# A nanobody against ribosomal protein eL18, substitution by substitution

The binder covered a patch of β-strands, together with neighbouring loops and helix edges, on the large ribosomal subunit protein eL18 of Methanothermobacter thermautotrophicus. On this surface, acidic side chains lay beside nonpolar ones. All structures and binding outcomes described here were computed predictions, not measurements.

Target sequence: MVRKITKTNPNLIKLIRNLRKKSSQEGAAIWKDVARRLERPTRNRAAVNISKINRHSDEDETVLVPGKVLGSGNLDHRVQVVALSFSQTARDKIERAGGECLTLGKIVEENPAIKNIKIIE

Starting nanobody (VHH): QLQLVETGGGLVKPGGSLRLSCVVSGFPIDLRAWAWVRQAPGKELEWVSSIRPRDGSTYYEDSVKGRFTISTDNAKNTLYLQMSSLKPEDTAVYYCARRRLLNLDSRFSFDHWGQGTQVTVSS

In silico complex, binder last:
Amino acid sequence: MVRKITKTNPNLIKLIRNLRKKSSQEGAAIWKDVARRLERPTRNRAAVNISKINRHSDEDETVLVPGKVLGSGNLDHRVQVVALSFSQTARDKIERAGGECLTLGKIVEENPAIKNIKIIE
Amino acid sequence: QLQLVETGGGLVKPGGSLRLSCVVSGFPIDLRAWAWVRQAPGKELEWVSSIRPRDGSTYYEDSVKGRFTISTDNAKNTLYLQMSSLKPEDTAVYYCARRRLLNLDSRFSFDHWGQGTQVTVSS
């Protein structure tokens, strides 16, 4: 089946391609899974509030959102969050809890080895 | 928001001592781990020492063990490097930096840096 090409953001298309390449090079299925989730139409892509991250993570976990992190809710512990993008409010709340924000673009650029990632959508 | 400002560098004779300070603004230092990193003229960046203020763990590069001491004062939000028995090879620009939480390789282990302070050890 030929997949329809409806995405107009060339940076997202490049990111998806690079995630599949990273998966193949490292033998790590998670990056292929993330790429597949990002191929969804925009209306079906993850949009996750801080409150959901708070409920579904423990202190010092690394979580991945295959979409955007939004700023609603409170975060009461330190987490490391990887996502396509962050609202400024979400970034501020994660930083104030002592955590870290990292975009998927930065992951591809730096090509780090990250372990024990939990996907939240 | 987050700013790191190093002070305390200068010219010192071999065998002398200096204390570097890094004042951290806009972020409580006890929430993350910190490091001193140096760059000698024409050389690559070299990690010197790290501290995790929450549990007090300290770590040192082999060539500075026993001579350098890293510490924090959480009330002043300040990181220190006490350097003693200084040698000409310690001549470098010294930076303070905040360590990343993600397990990246050491070249990409830091997400914020100060401007640096020059330390020169010579007769």

Residues were numbered sequentially along each chain, not by an antibody scheme. Each variant was made from the best design so far, called the reference, and compared with it. The starting nanobody was the first reference.

## CDR3 around target E100 and E95

The first variant, L101F/S109G, altered CDR3, the third of the nanobody's binding loops. Binder L101 had rested against target R78, Q80, G99 and E100, with a backbone hydrogen bond to E100, while S109 had no lasting contact. With this pair of substitutions, predicted binding got worse.

The variant could not be placed reliably on the target, so its contacts were unknown. A rigid phenyl ring may have fitted poorly, or glycine may have loosened the loop, but the two effects could not be separated.

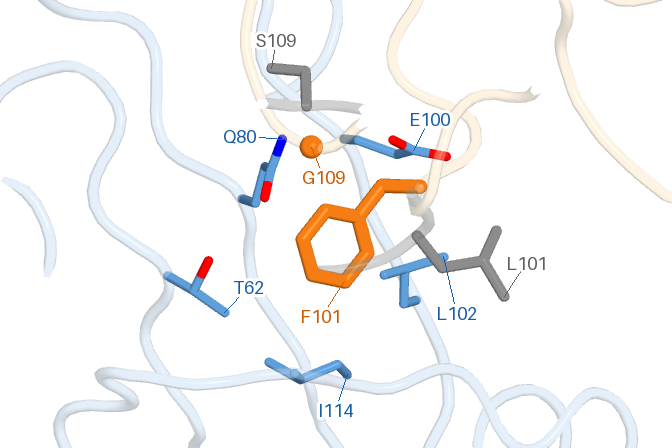
L101F/S109G is shown with the old binder laid onto the new pose, old side chains in gray, new ones in orange, and target T62, Q80, E100, L102 and I114 in blue. Throughout, dashed lines are the polar contacts of just the one model drawn; the text follows the consensus of the predictions, so the two can differ.

R100N replaced a binder arginine that had lain against target E100 and formed salt bridges with E100 and E110. Predicted binding by this variant trailed that of the reference. No dependable pose emerged. Asparagine is short and neutral, so losing the reach and charge needed to pair with those glutamates was a plausible cause.

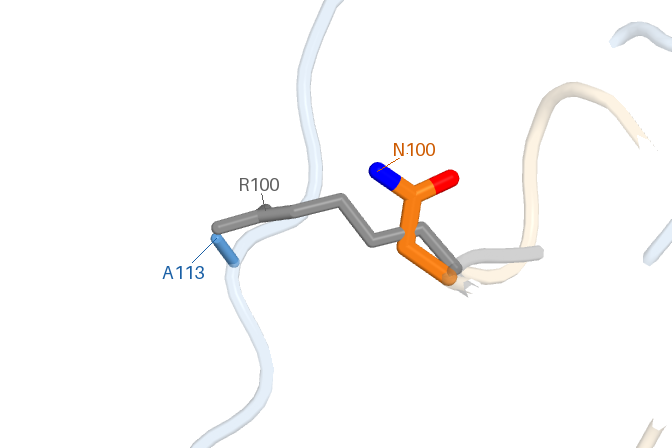
R100N is shown near target A113, with the old binder laid onto the new pose.

R98K exchanged one positive side chain for another where the binder had a salt bridge to target E95. Carrying R98K, the binder was predicted to bind worse than the reference, and its position on the target became uncertain. Arginine's flat guanidinium group offers hydrogen-bond geometries that lysine's amine cannot, which may have mattered here.

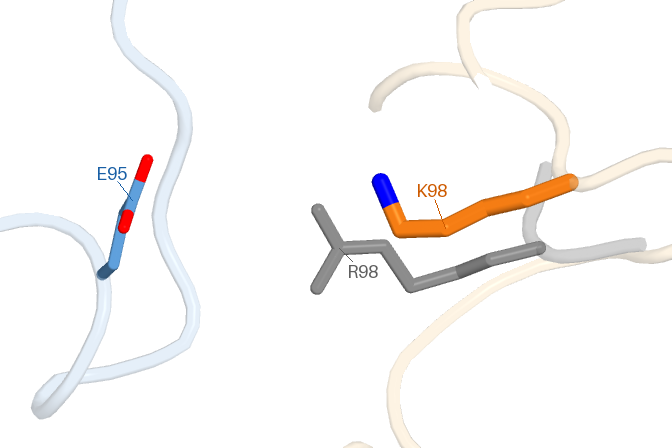
R98K is shown beside target E95.

## CDR1 and CDR2 near the target's loops

L31D changed a CDR1 leucine that had touched target G98 and made a backbone hydrogen bond to target R78. With this substitution, modelled binding weakened. The complex was too uncertain to interpret, but a carboxylate is costly to strip of water and may have been ill suited to a spot where leucine had packed.

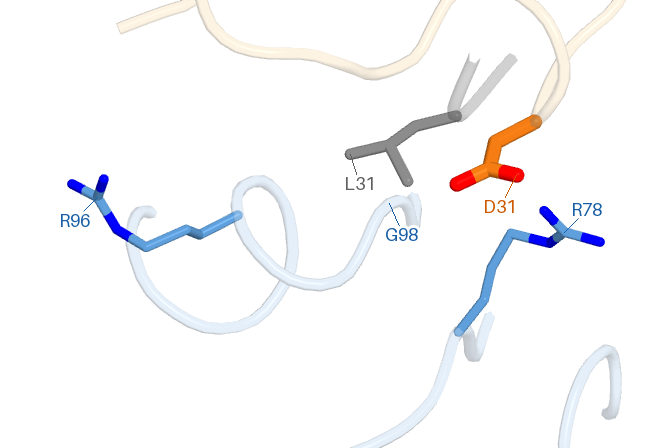
L31D is shown with target R78, R96 and G98.

S57T added a methyl group to a CDR2 residue that had no persistent contact with the target. Computed binding fell behind that of the reference. The variant had no reliable pose, and the contacts offered no explanation.

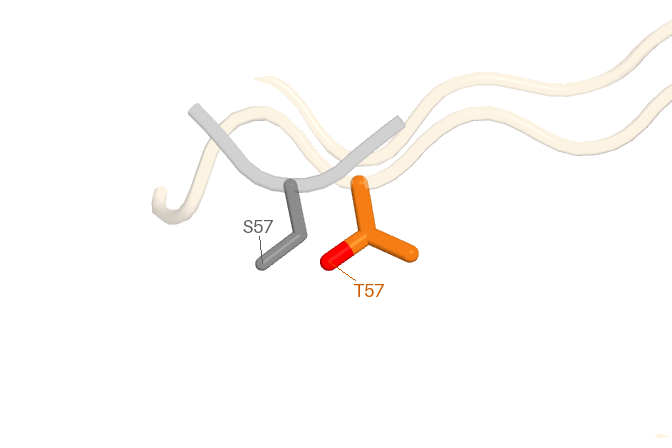
S57T is shown with no target residue close enough to be drawn.

## The target's strands and their borders

L101Y put tyrosine in place of the binder leucine that lay across target R78, Q80, G99 and E100. The resulting binder was expected to bind less well than the reference. It did not settle into a trustworthy pose, perhaps because this version of the interface could not accommodate the ring. The starting design remained the reference.

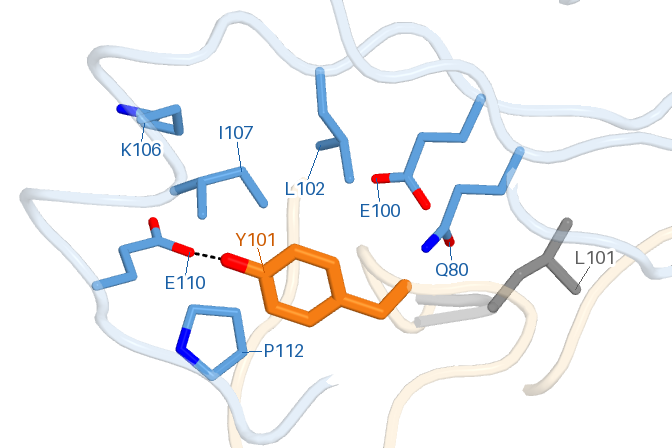
L101Y is shown with target residues including Q80, E100, L102 and E110.

F27Y/L102F changed CDR1 and CDR3 together. Binder F27 had only grazed target E95 and G98, while binder L102 had sat against target T62, Q80, L102 and I114. For this pair, predicted binding improved, and the variant became the reference.

Binder Y27 formed a hydrogen bond to the backbone of target E95. Binder F102 kept target Q80, L102 and I114, left T62, and reached V82 and E100. The hydroxyl may have secured one edge while the larger ring covered the strands more fully, though neither substitution was tested alone.

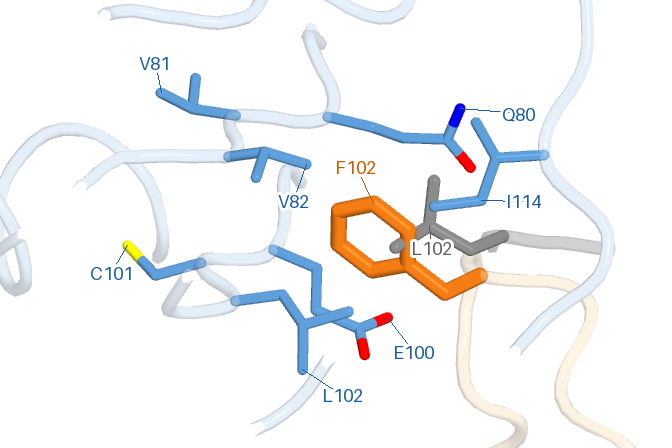
L102F is shown among target Q80, V81, V82, E100, C101, L102 and I114.

L101F was then made on this reference, where the leucine still touched target R78, Q80, G99 and E100. Modelled binding by the variant fell short of the reference.

Binder F101 retained target Q80 and E100, including the backbone hydrogen bond, but lost R78 and G99. Elsewhere, binder R100 lost its salt bridge to target E110, and binder Y27 traded its hydrogen bond for packing against target E95. Binder R32 gained a salt bridge to that glutamate, and F102 reached target T62. The ring seemed to have shifted the wider interface, with gains that did not repay the losses.

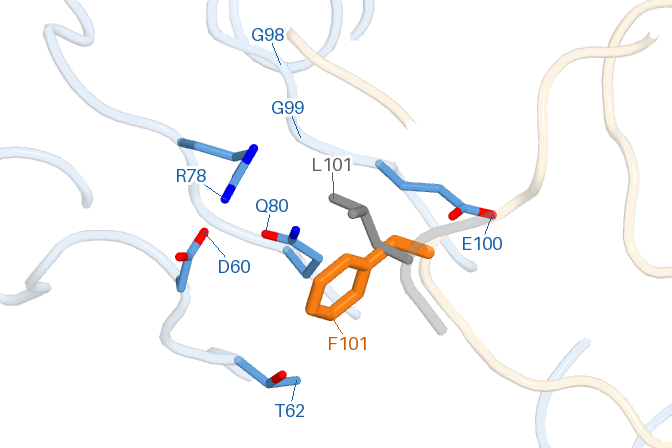
L101F is shown with target residues including R78, Q80, G99 and E100.

F102W enlarged the binder ring that covered target Q80, V82, E100, L102 and I114. Carrying tryptophan, the binder was predicted to bind worse than the reference.

W102 kept those partners, added target T62 and V81, and hydrogen-bonded to target E100. Binder Y27 and L31 also gained packing. However, backbone hydrogen bonds from binder L31 to target R78 and from binder N103 to target A113 disappeared, as did the packing of L101 against target E100. Binder R52 also came near the like-charged target R78. The indole probably won its local contacts at its neighbours' expense, which showed why a substitution has to be judged across the whole interface.

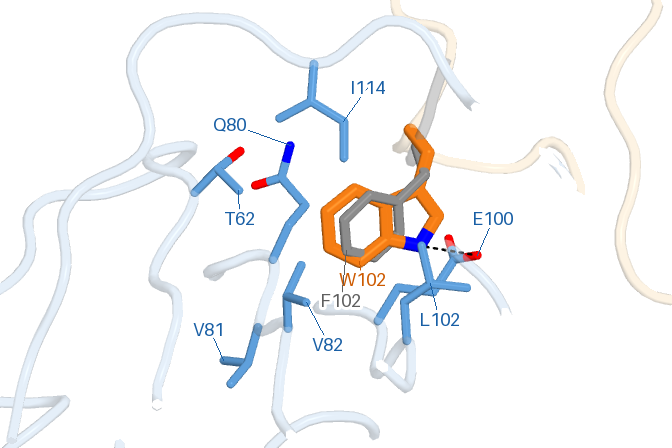
F102W is shown among target T62, Q80, V81, V82, E100, L102 and I114.

## CDR3 from its base toward target Q80

R99E reversed the charge of a binder residue with no steady partner on the target. Here, predicted binding got slightly better, and R99E was carried forward alongside F27Y/L102F.

Binder E99 made no lasting contact either, although binder Y27 gained packing against target E95. A negative charge between binder R98 and R100 might have eased repulsion within the loop, but the contacts did not establish a cause.

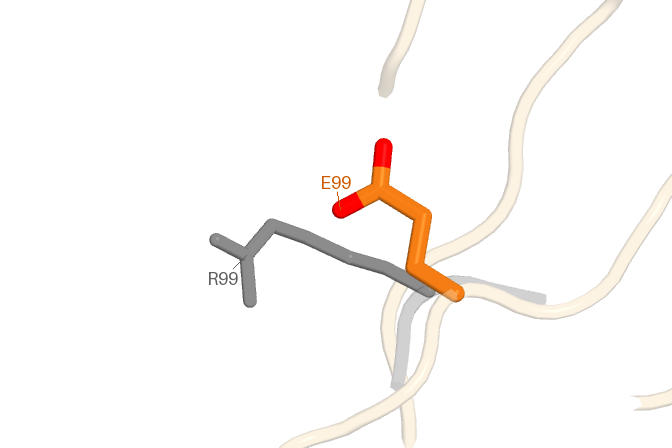
R99E is shown with no target residue near enough to appear.

R98K was revisited on the updated reference, where the arginine still paired with target E95. Computed binding by the variant trailed that of the reference.

This time lysine could be seen to keep the salt bridge. Binder F102 gained a backbone hydrogen bond to target Q80 and binder N103 touched target A113, while binder R54 lost a salt bridge to target D60. Since lysine fared worse in both backgrounds, arginine's length or shape probably mattered beyond its charge.

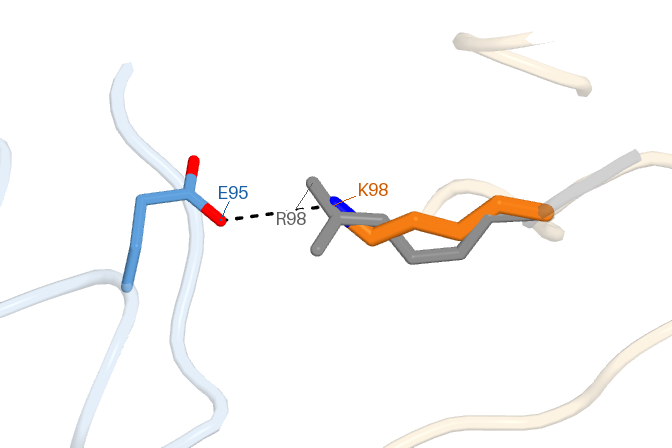
R98K is shown with target E95.

L101Y was also revisited, again replacing the leucine against target R78, Q80, G99 and E100. With tyrosine, the binder was predicted to bind much like the reference, which kept its leucine.

Binder Y101 held target Q80 and E100 and the backbone hydrogen bond, but gave up R78 and G99. Binder F102 gained target T62, and Y27 lost its packing against target E95. Phenylalanine had shed the same local contacts and fared worse, so those losses alone could not explain the outcomes. Tolerance of a ring may have depended on the rest of the interface, including the bridge from binder R100 to target E110, which survived here.

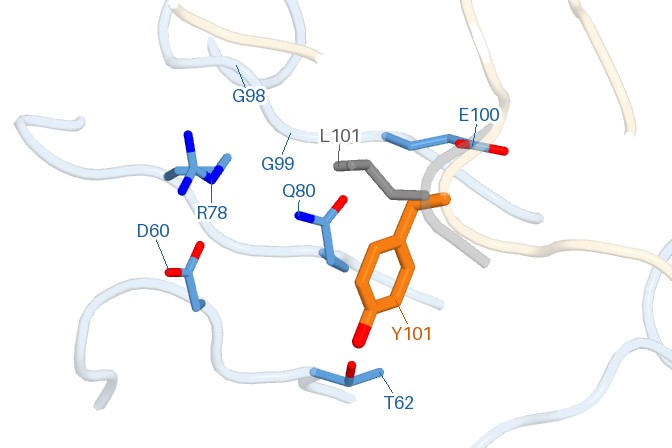
L101Y is shown with target residues including R78, Q80, G99 and E100.

## The flanks at target E59 and E110

R54N replaced a CDR2 arginine that formed salt bridges with target E59 and D60 while lying against the positively charged target R78. With this substitution, predicted binding stayed about where it was, and the reference kept R54.

Binder N54 only brushed target R78, and binder L104 gained contact with target L102. Relief from repulsion may have offset the lost attraction, or these salt bridges may have contributed little to begin with.

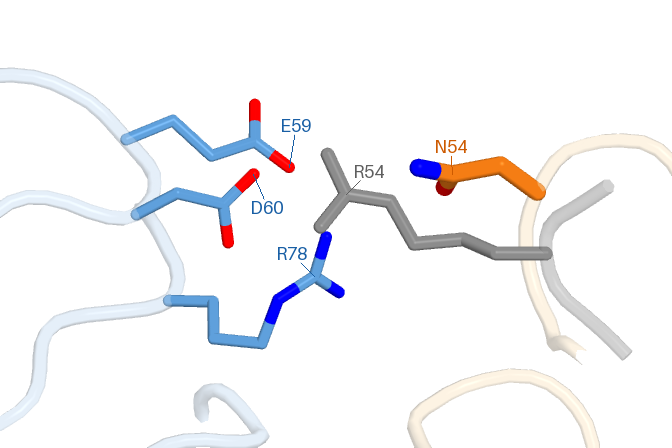
R54N is shown with target E59, D60 and R78.

L104Y changed a CDR3 leucine that rested on target E110 and P112. Predicted binding by this variant far surpassed that of the reference, and the substitution was kept.

Binder Y104 preserved both contacts and added a hydrogen bond to target E110. Binder N103 now packed against target A113, and binder F108 against target E110. Tyrosine probably suited this mixed site because its ring could lie against proline while its hydroxyl engaged glutamate, perhaps steadying the surrounding loop.

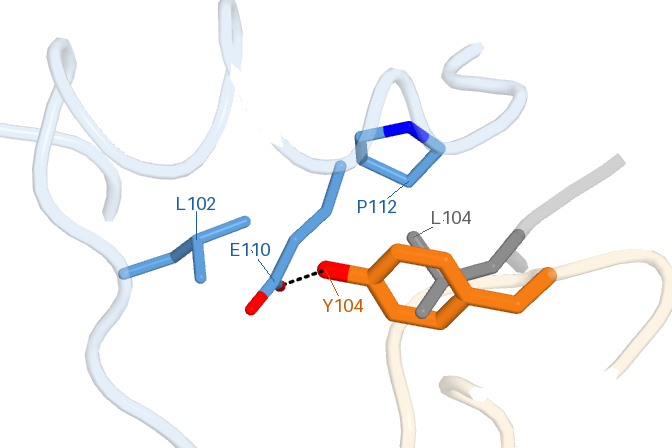
L104Y is shown with target L102, E110 and P112.

## The whole interface

The best design overall carried F27Y/R99E/L102F/L104Y. It was predicted to bind far better than the starting nanobody, and its interface was modelled with confidence.

Final sequence: QLQLVETGGGLVKPGGSLRLSCVVSGYPIDLRAWAWVRQAPGKELEWVSSIRPRDGSTYYEDSVKGRFTISTDNAKNTLYLQMSSLKPEDTAVYYCARERLFNYDSRFSFDHWGQGTQVTVSS

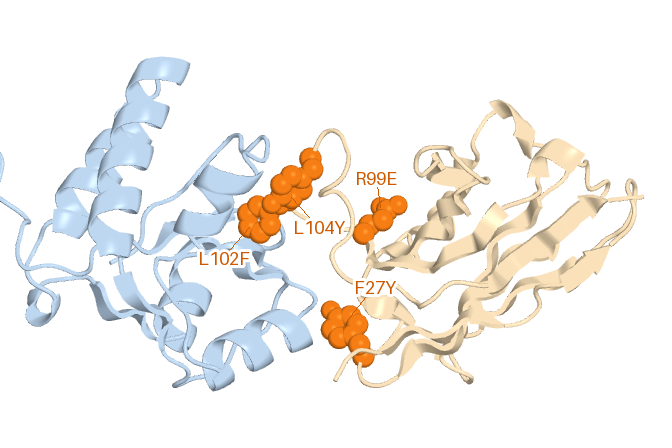
The final complex is shown with the target in pale blue, the binder in pale orange, and side chains that differ from the start as orange spheres.

The predictions favored an interface carried mainly by CDR3, with arginines at binder positions 98 and 100 facing target E95, E100 and E110. Over the strands, they favored leucine at binder 101 and phenylalanine at 102, the latter introduced together with tyrosine at 27. The clearest single gain came from tyrosine at binder 104, which combined packing with a hydrogen bond. Glutamate at binder 99 helped slightly, and position 54 accepted either arginine or asparagine.

The predictions disfavored the binder substitutions R98K, R100N, L31D, F102W and, for no evident reason, S57T. Aromatic rings at binder 101 were neutral at best. Overall, they favored added bulk only where it left the surrounding backbone hydrogen bonds and salt bridges largely intact.